Engineer: This site on Desulfosarcina cytidylate kinase mixes arginines and lysines with aromatic and aliphatic side chains. How does a minibinder satisfy both charged and greasy surfaces?

The target sequence is: MKAIHQMIEEHVRRWEISRKEEKETKPLPVITLSREPGSGGKLVARAVADRLGLDLFDQQVINAMADNADTTTRVIQTLDERGVSMIEDWVSAAISDRHLWPDEVSRVLMRVISAIGRHGRAIIVGRGANFILPPEARFRTRIIAPLENRVSRVAETYGVSKEDARRRVLRTESDRRAFVRKYFHSDISDPVNYDMILNTATLSVESAAAAICAALS

The starting binder is: GVDVDKLNDEELVRWFLEVPKLREYARKEAKKKGITIESKDPEDIQILLEIIFVYFFKYGFPGDDDE

The two are predicted to dock like this:
């Protein structure tokens, strides 16, 4: 298992090498993946990343990139001058279009997410990335499932009672919904916020991943 | 279950602060700004919401590890 900062160093080094070897090809847009708790969304994200050879960025990695100024500076410095100007435009547009009141922490996070978006060939799980990245940089997915399926998955995965699993699922979903409503002024469950919605009640993780990959081919 | 879409701002702060780690964080940050987390003053409630949103940006949501 790699430590988080070793993973960050590997991403940054690969981006630095890619910048020096610059080609005129347009990178694959970032896949953003929103999910209902217990829908198997992170498993789908892993399967997509494996199929397409993408970097997977979850909460831990993104937060670590945004956590201190030296790390954040290195992430931003992987972009050339045009790339830096572009991500600053993206962050500004997201703030203006969604009427955000960012503090310093949220602004740094938006810059990190936008830098990942500019590099492309990645999948980002959560973090509001689908509300932050502009249309040209993203493909927005959401993984859903019926409540009882989600409760069963959480109970089995974490070895807790169905009663405990239900409490966790409902609380997490309510927290995410309230945050998205109050901060992004959006309904997390509104289908118009996504390019593709997949229900894993009958779709396997591999079938959902295959569908996402097909939409991008 | 509670329909969070129907909570006013004060009720929403109380809802979020049911989580002990978030409540302790909010208490510390509110103290730096000269307010208490128990305040019902509308201006303080907005400050508390901002503190809570910073927490979510820094640490994520309760149950994020549950997928």
């Amino acid at each position: 298992m790699k430590a988080i900062h070793q993973m960050i160093e590997e991403h940054v080094r690969r981006w630095e090498i890619s910048r020096k070897e610059e080609k005129e090809t347009k990178p694959l847009p970032v896949i953003t993946l929103s999910r209902e708790p217990g829908s198997g969304g992170k498993l789908v994200a892993r399967a997509v990343a494996d199929r397409l050879g993408l970097d997977l960025f979850d909460q831990q990695v993104i937060n670590a990139m945004a956590d201190n100024a030296d790390t954040t500076t290195r992430v931003i410095q992987t972009l050339d001058e045009r790339g830096v100007s572009m991500i600053e435009d993206w962050v500004s547009a997201a703030i203006s279009d969604r009427h955000l009141w960012p503090d310093e922490v949220s602004r740094v996070l938006m810059r990190v997410i936008s830098a990942i978006g500019r590099h492309g060939r990645a999948i980002i799980v959560g973090r509001g990335a689908n509300f932050i990245l502009p249309p040209e940089a993203r493909f927005r997915t959401r993984i859903i499932a019926p409540l009882e399926n989600r409760v069963s998955r959480v109970a089995e995965t974490y070895g807790v009672s169905k009663e405990d699993a239900r409490r966790r699922v409902l609380r997490t979903e309510s927290d995410r919904r309230a945050f998205v409503r109050k901060y992004f002024h959006s309904d997390i469950s509104d289908p118009v916020n996504y390019d593709m919605i997949l229900n894993t009640a009958t779709l396997s993780v591999e079938s959902a991943a295959a569908a996402i990959c097909a939409a991008l081919s | 279950g509670v329909d969070v879409d129907k909570l006013n701002d004060e009720e929403l702060v109380r809802w979020f602060l049911e989580v002990p780690k978030l409540r302790e964080y909010a208490r510390k940050e509110a103290k730096k700004k000269g307010i208490t987390i128990e305040s019902k003053d509308p201006e303080d409630i907005q400050i508390l919401l901002e503190i809570i949103f910073v927490y979510f940006f820094k640490y994520g949501f309760p149950g994020d590890d549950d997928e």

Analyst: Each replacement is judged against the current lead, initially that starting binder. All structures and binding outcomes here are predictions, with nothing measured.

Engineer: The first trial combines L12Q and F53V. Binder Leu12 rests against target Lys182, and binder Phe53 against Phe179, Lys182 and Tyr183. What happens?

Analyst: The modelled interface deteriorates. Gln12 hydrogen-bonds to Lys182, while Val53 touches target Trp101 but loses Lys182. Valine may fill this aromatic patch poorly, though either replacement could be responsible.

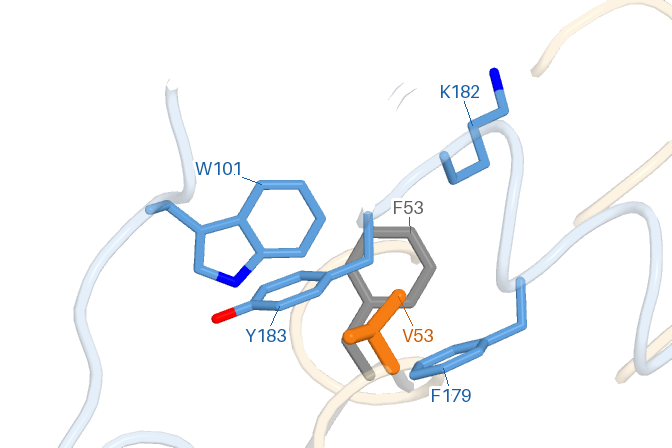
F53V is shown near target Trp101, Phe179, Lys182 and Tyr183, with the old side chain gray, the new one orange and target residues blue. The close-ups each come from a single predicted structure, whose polar contacts are dashed; only those that persist from model to model count as bonds in the text.

Engineer: What about W15E? Trp15, in the binder's first helix, lies against target Arg171 and Ser174 and hydrogen-bonds to Asp175.

Analyst: It is expected to hurt. Glu15 forms a salt bridge with Arg171, but binder Glu18 loses its own, and position 15 leaves Ser174 and Asp175. A relocated salt bridge probably cannot repay the lost ring.

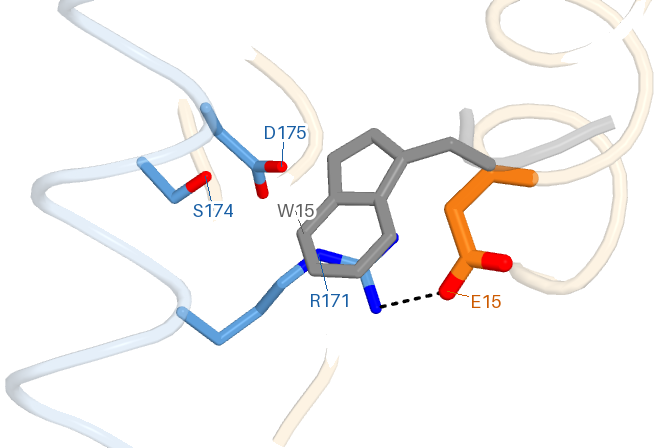
W15E is shown with target Arg171, Ser174 and Asp175.

Engineer: Take K58I with F61Y. Binder Lys58 touches target Val105 and bonds through its backbone to Asn63; binder Phe61 contacts Asp175, Arg176 and Phe179.

Analyst: The pair is computed to be unfavorable. Both new residues keep the same partners, so the contacts don't explain the decline.

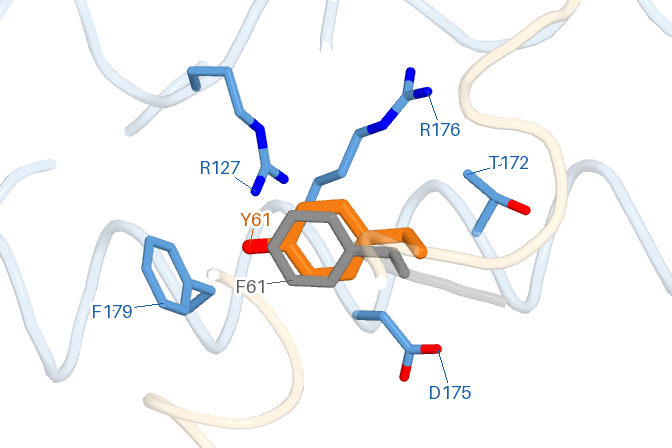
F61Y is shown with target Arg127, Thr172, Asp175, Arg176 and Phe179.

Engineer: And L12I with G63A? Binder Leu12 meets target Lys182, while Gly63, in the binder's tail, only grazes Thr172.

Analyst: The modelled interface is about as good as before, so the current lead stays. Ile12 retains Lys182, and Ala63 gains a backbone hydrogen bond to Thr172 as binder Pro62 loses one, which looks like an even exchange.

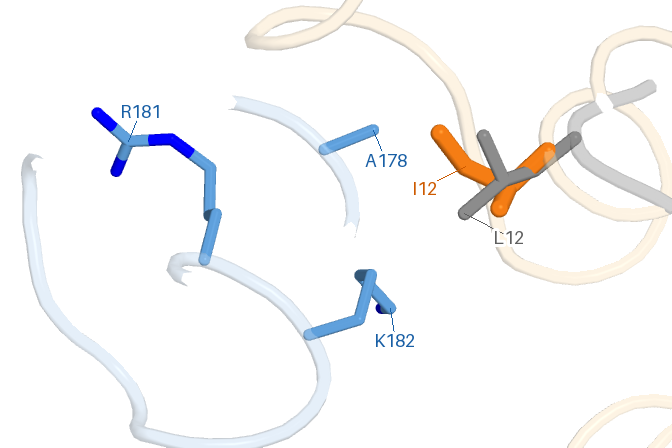
L12I is shown with target Ala178, Arg181 and Lys182.

Engineer: How do D5Q and L49V fare? Binder Asp5 forms salt bridges with target Arg177 and Arg181, and binder Leu49 brushes Lys182.

Analyst: Together they are expected to hurt. Gln5 stays against the arginines without pairing charges, and Val49 contacts target Trp101 and Lys182. Losing the acid is a plausible cause, but it isn't isolated.

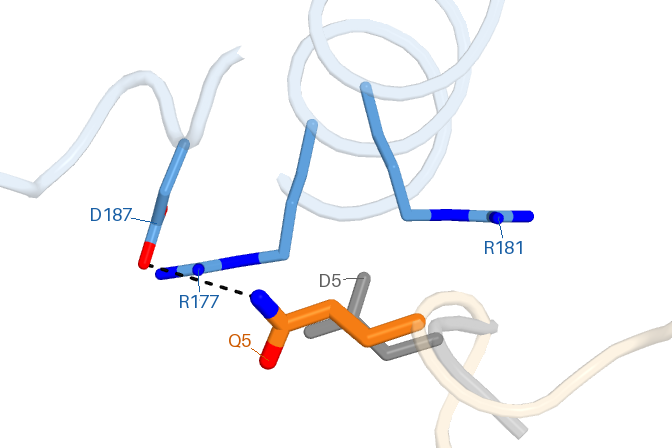
D5Q is shown with target Arg177, Arg181 and Asp187.

Engineer: Consider L7S with F53S. Binder Leu7 hardly reaches target Arg181, whereas binder Phe53 covers Phe179, Lys182 and Tyr183.

Analyst: The modelled interface deteriorates sharply. Ser7 remains marginal, and Ser53 keeps the aromatic neighbours but loses Lys182. A small polar group probably leaves that patch poorly covered, although losing Leu7 could also disturb the binder's fold.

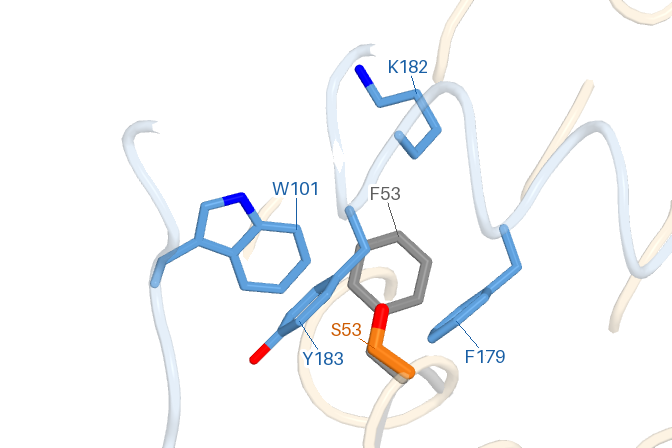
F53S is shown with target Trp101, Phe179, Lys182 and Tyr183.

Engineer: What of W15H with E67L? Binder Trp15 contacts target Arg171, Ser174 and Asp175; the binder's terminal Glu67 touches Lys42 and hydrogen-bonds to its backbone.

Analyst: This is computed to be roughly neutral and isn't kept. His15 preserves the Arg171 contact and Asp175 hydrogen bond. Leu67 bonds backbone to backbone with target Gly40 and Gly41 and touches Leu43, Arg153 and Thr157. Histidine may stand in for tryptophan, or the replacements may offset each other.

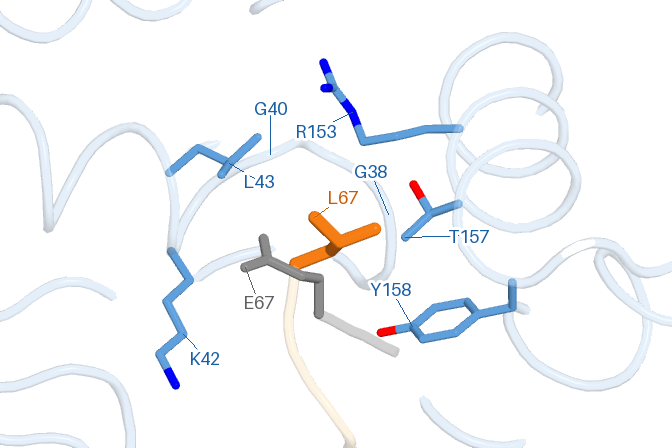
E67L is shown with target Gly40, Lys42, Leu43, Arg153 and Thr157.

Engineer: Now F57D. Phe57, in the binder's third helix, sits among target Ser106, Leu109, Phe179 and Tyr183, its backbone bonded to Arg127.

Analyst: That is computed to be strongly unfavorable. The binder can't be placed reliably, so there are no new contacts to read. Burying a short, charged side chain in this largely hydrophobic pocket is presumably costly.

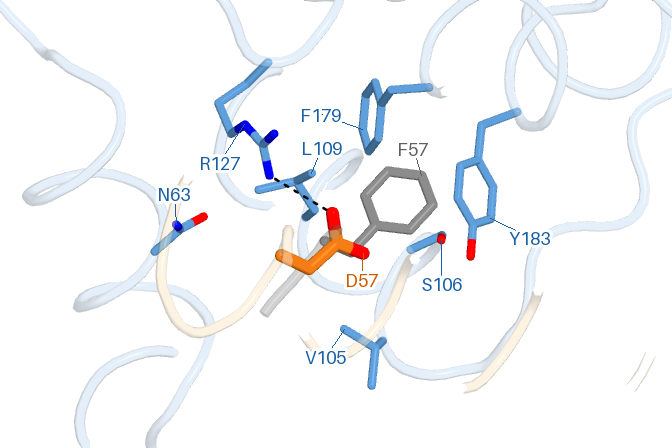
F57D is shown with target Ser106, Leu109, Arg127, Phe179 and Tyr183.

Engineer: What does V4I do? Binder Val4 touches target Ser174, Arg177 and Ala178, with a backbone hydrogen bond to Arg181.

Analyst: It is expected to make little difference, and valine stays. Ile4 keeps those partners except Ser174, so the extra carbon apparently finds nothing useful to fill.

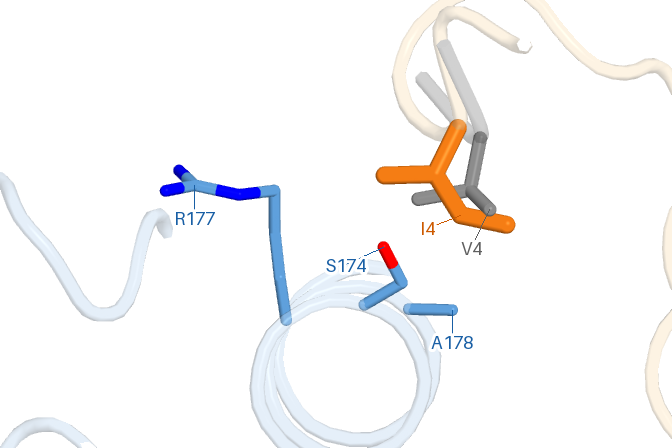
V4I is shown with target Ser174, Arg177 and Ala178.

Engineer: This trial pairs K6N with F16W. Binder Lys6 has no consistent target partner, and Phe16, in the binder's first helix, touches target Ala178.

Analyst: The modelled interface improves, and this becomes the current lead. Asn6 also lacks a partner, while Trp16 keeps Ala178, reaches Phe179 and Tyr183, and hydrogen-bonds to Asp175. Indole offers a broader ring and an NH donor, making it the likelier contributor, though the pair isn't separated.

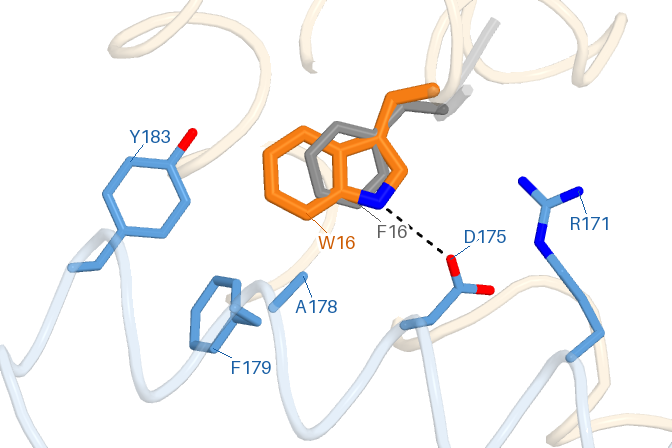
F16W is shown with target Asp175, Ala178, Phe179 and Tyr183.

Engineer: How about F53M? In the current lead, binder Phe53 contacts target Leu100, Met110, Phe179 and Tyr183.

Analyst: The replacement is computed to be unfavorable. Met53 holds Phe179 and Tyr183 but trades Leu100 and Met110 for Trp101. Since methionine is also hydrophobic, the ring's shape likely matters, consistent with the valine and serine trials.

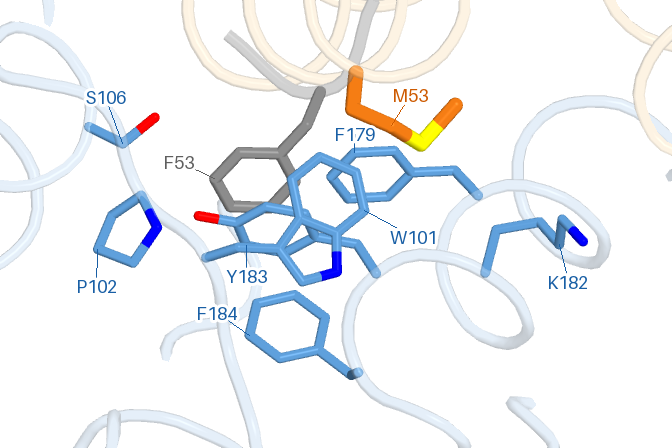
F53M is shown with target Trp101, Phe179, Lys182 and Tyr183.

Engineer: And V19L? Binder Val19, in the loop after the first helix, only skims target Arg171.

Analyst: It is expected to help, and the current lead takes it on. Leu19 settles against Arg171, and binder Glu18 regains a salt bridge to it that the previous lead lacked, although Trp16 loses target Tyr183. Leucine's longer reach probably lets it cover the arginine's aliphatic stem.

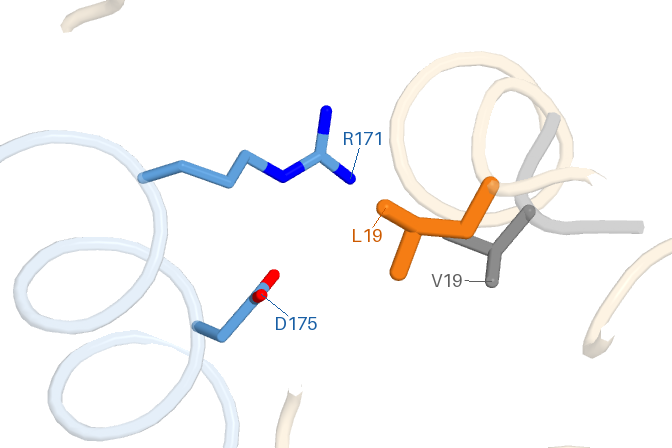
V19L is shown with target Arg171 and Asp175.

Engineer: What about I52A? Ile52, in the binder's third helix, makes no lasting contact with the target.

Analyst: The modelled interface deteriorates severely, and no trustworthy placement emerges. Target contacts don't explain this. Isoleucine may support the binder's own core, holding that helix in position.

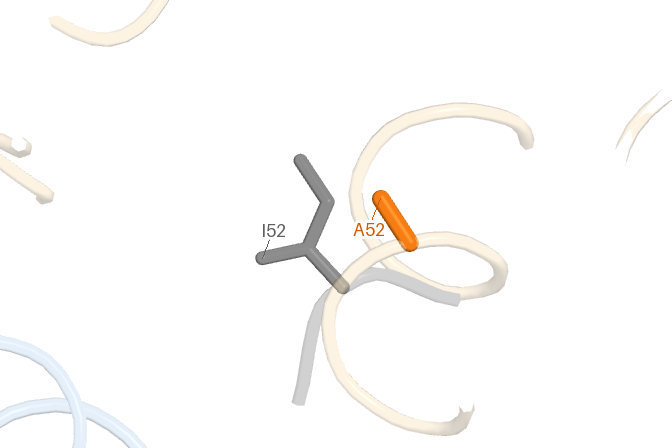
I52A is shown, with no target residue near enough to draw.

Engineer: Take L49W with F57K. Binder Leu49 grazes target Lys182; binder Phe57 occupies the pocket of Ser106, Leu109, Phe179 and Tyr183.

Analyst: They are expected to hurt badly. Trp49 lies against Lys182. Lys57 stays in the pocket, adding a salt bridge to target Asp103 and hydrogen bonds to Ser106 and Tyr183. These may not repay burying a charge, echoing aspartate here, but Trp49 could share the blame.

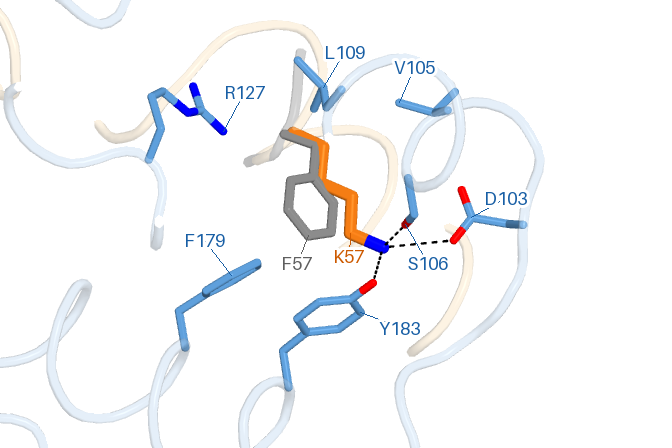
F57K is shown with target Asp103, Ser106, Leu109, Phe179 and Tyr183.

Engineer: And E50K with E67Y? Binder Glu50 touches and hydrogen-bonds to target Trp101. Binder Glu67 now meets Pro37 and bonds to the backbone of Gly38 and Gly41.

Analyst: This is computed to be very unfavorable, and the binder shifts position. Lys50 touches Trp101 without the hydrogen bond, and Tyr67 moves to target Leu43 and Thr157. Removing acids beside such a basic site may be costly, but the pairing and the shift leave the cause uncertain.

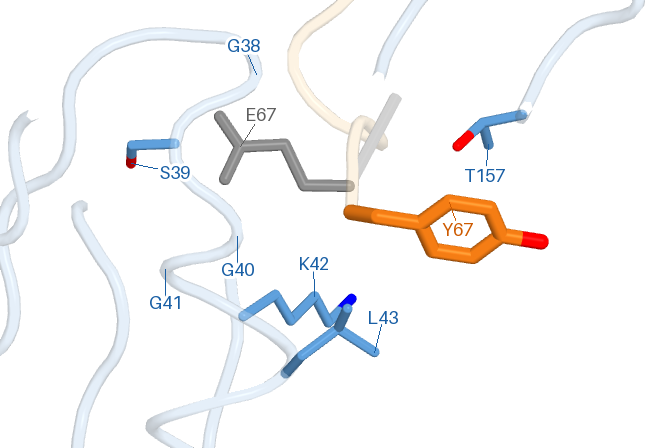
E67Y is shown with target Gly38, Gly41, Leu43 and Thr157.

Engineer: Which design comes out best overall?

Analyst: The one carrying K6N, F16W and V19L, whose interface is confidently predicted and computed to improve on the start.

Its sequence is: GVDVDNLNDEELVRWWLELPKLREYARKEAKKKGITIESKDPEDIQILLEIIFVYFFKYGFPGDDDE

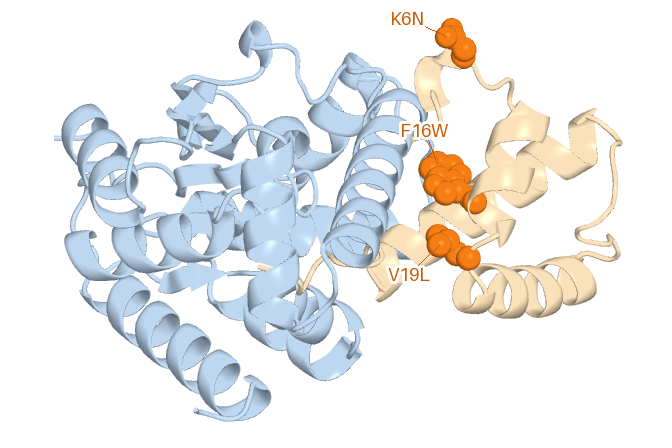
The final complex is shown with the target pale blue, the binder pale orange and side chains differing from the start as orange spheres.

Engineer: So what does this target want from a binder?

Analyst: The predictions favor phenylalanines at binder positions 53 and 57, against the hydrophobic surface around target Phe179 and Tyr183. Along the neighbouring stretch of target helix, they favor a ring that can hydrogen-bond to Asp175 at binder position 15, probably tryptophan at 16, and leucine at 19 against Arg171.

On evidence from paired replacements only, they also favor keeping binder Asp5 opposite target Arg177 and Arg181, and binder Glu50 beside Trp101. Binder positions 4, 12 and 63 appear to tolerate conservative changes, and 67 may accept leucine. The changes to avoid are putting a charge at binder position 57, giving up the ring at 15 or 53, and trimming Ile52, even when new polar contacts appear or the residue seems idle at the interface.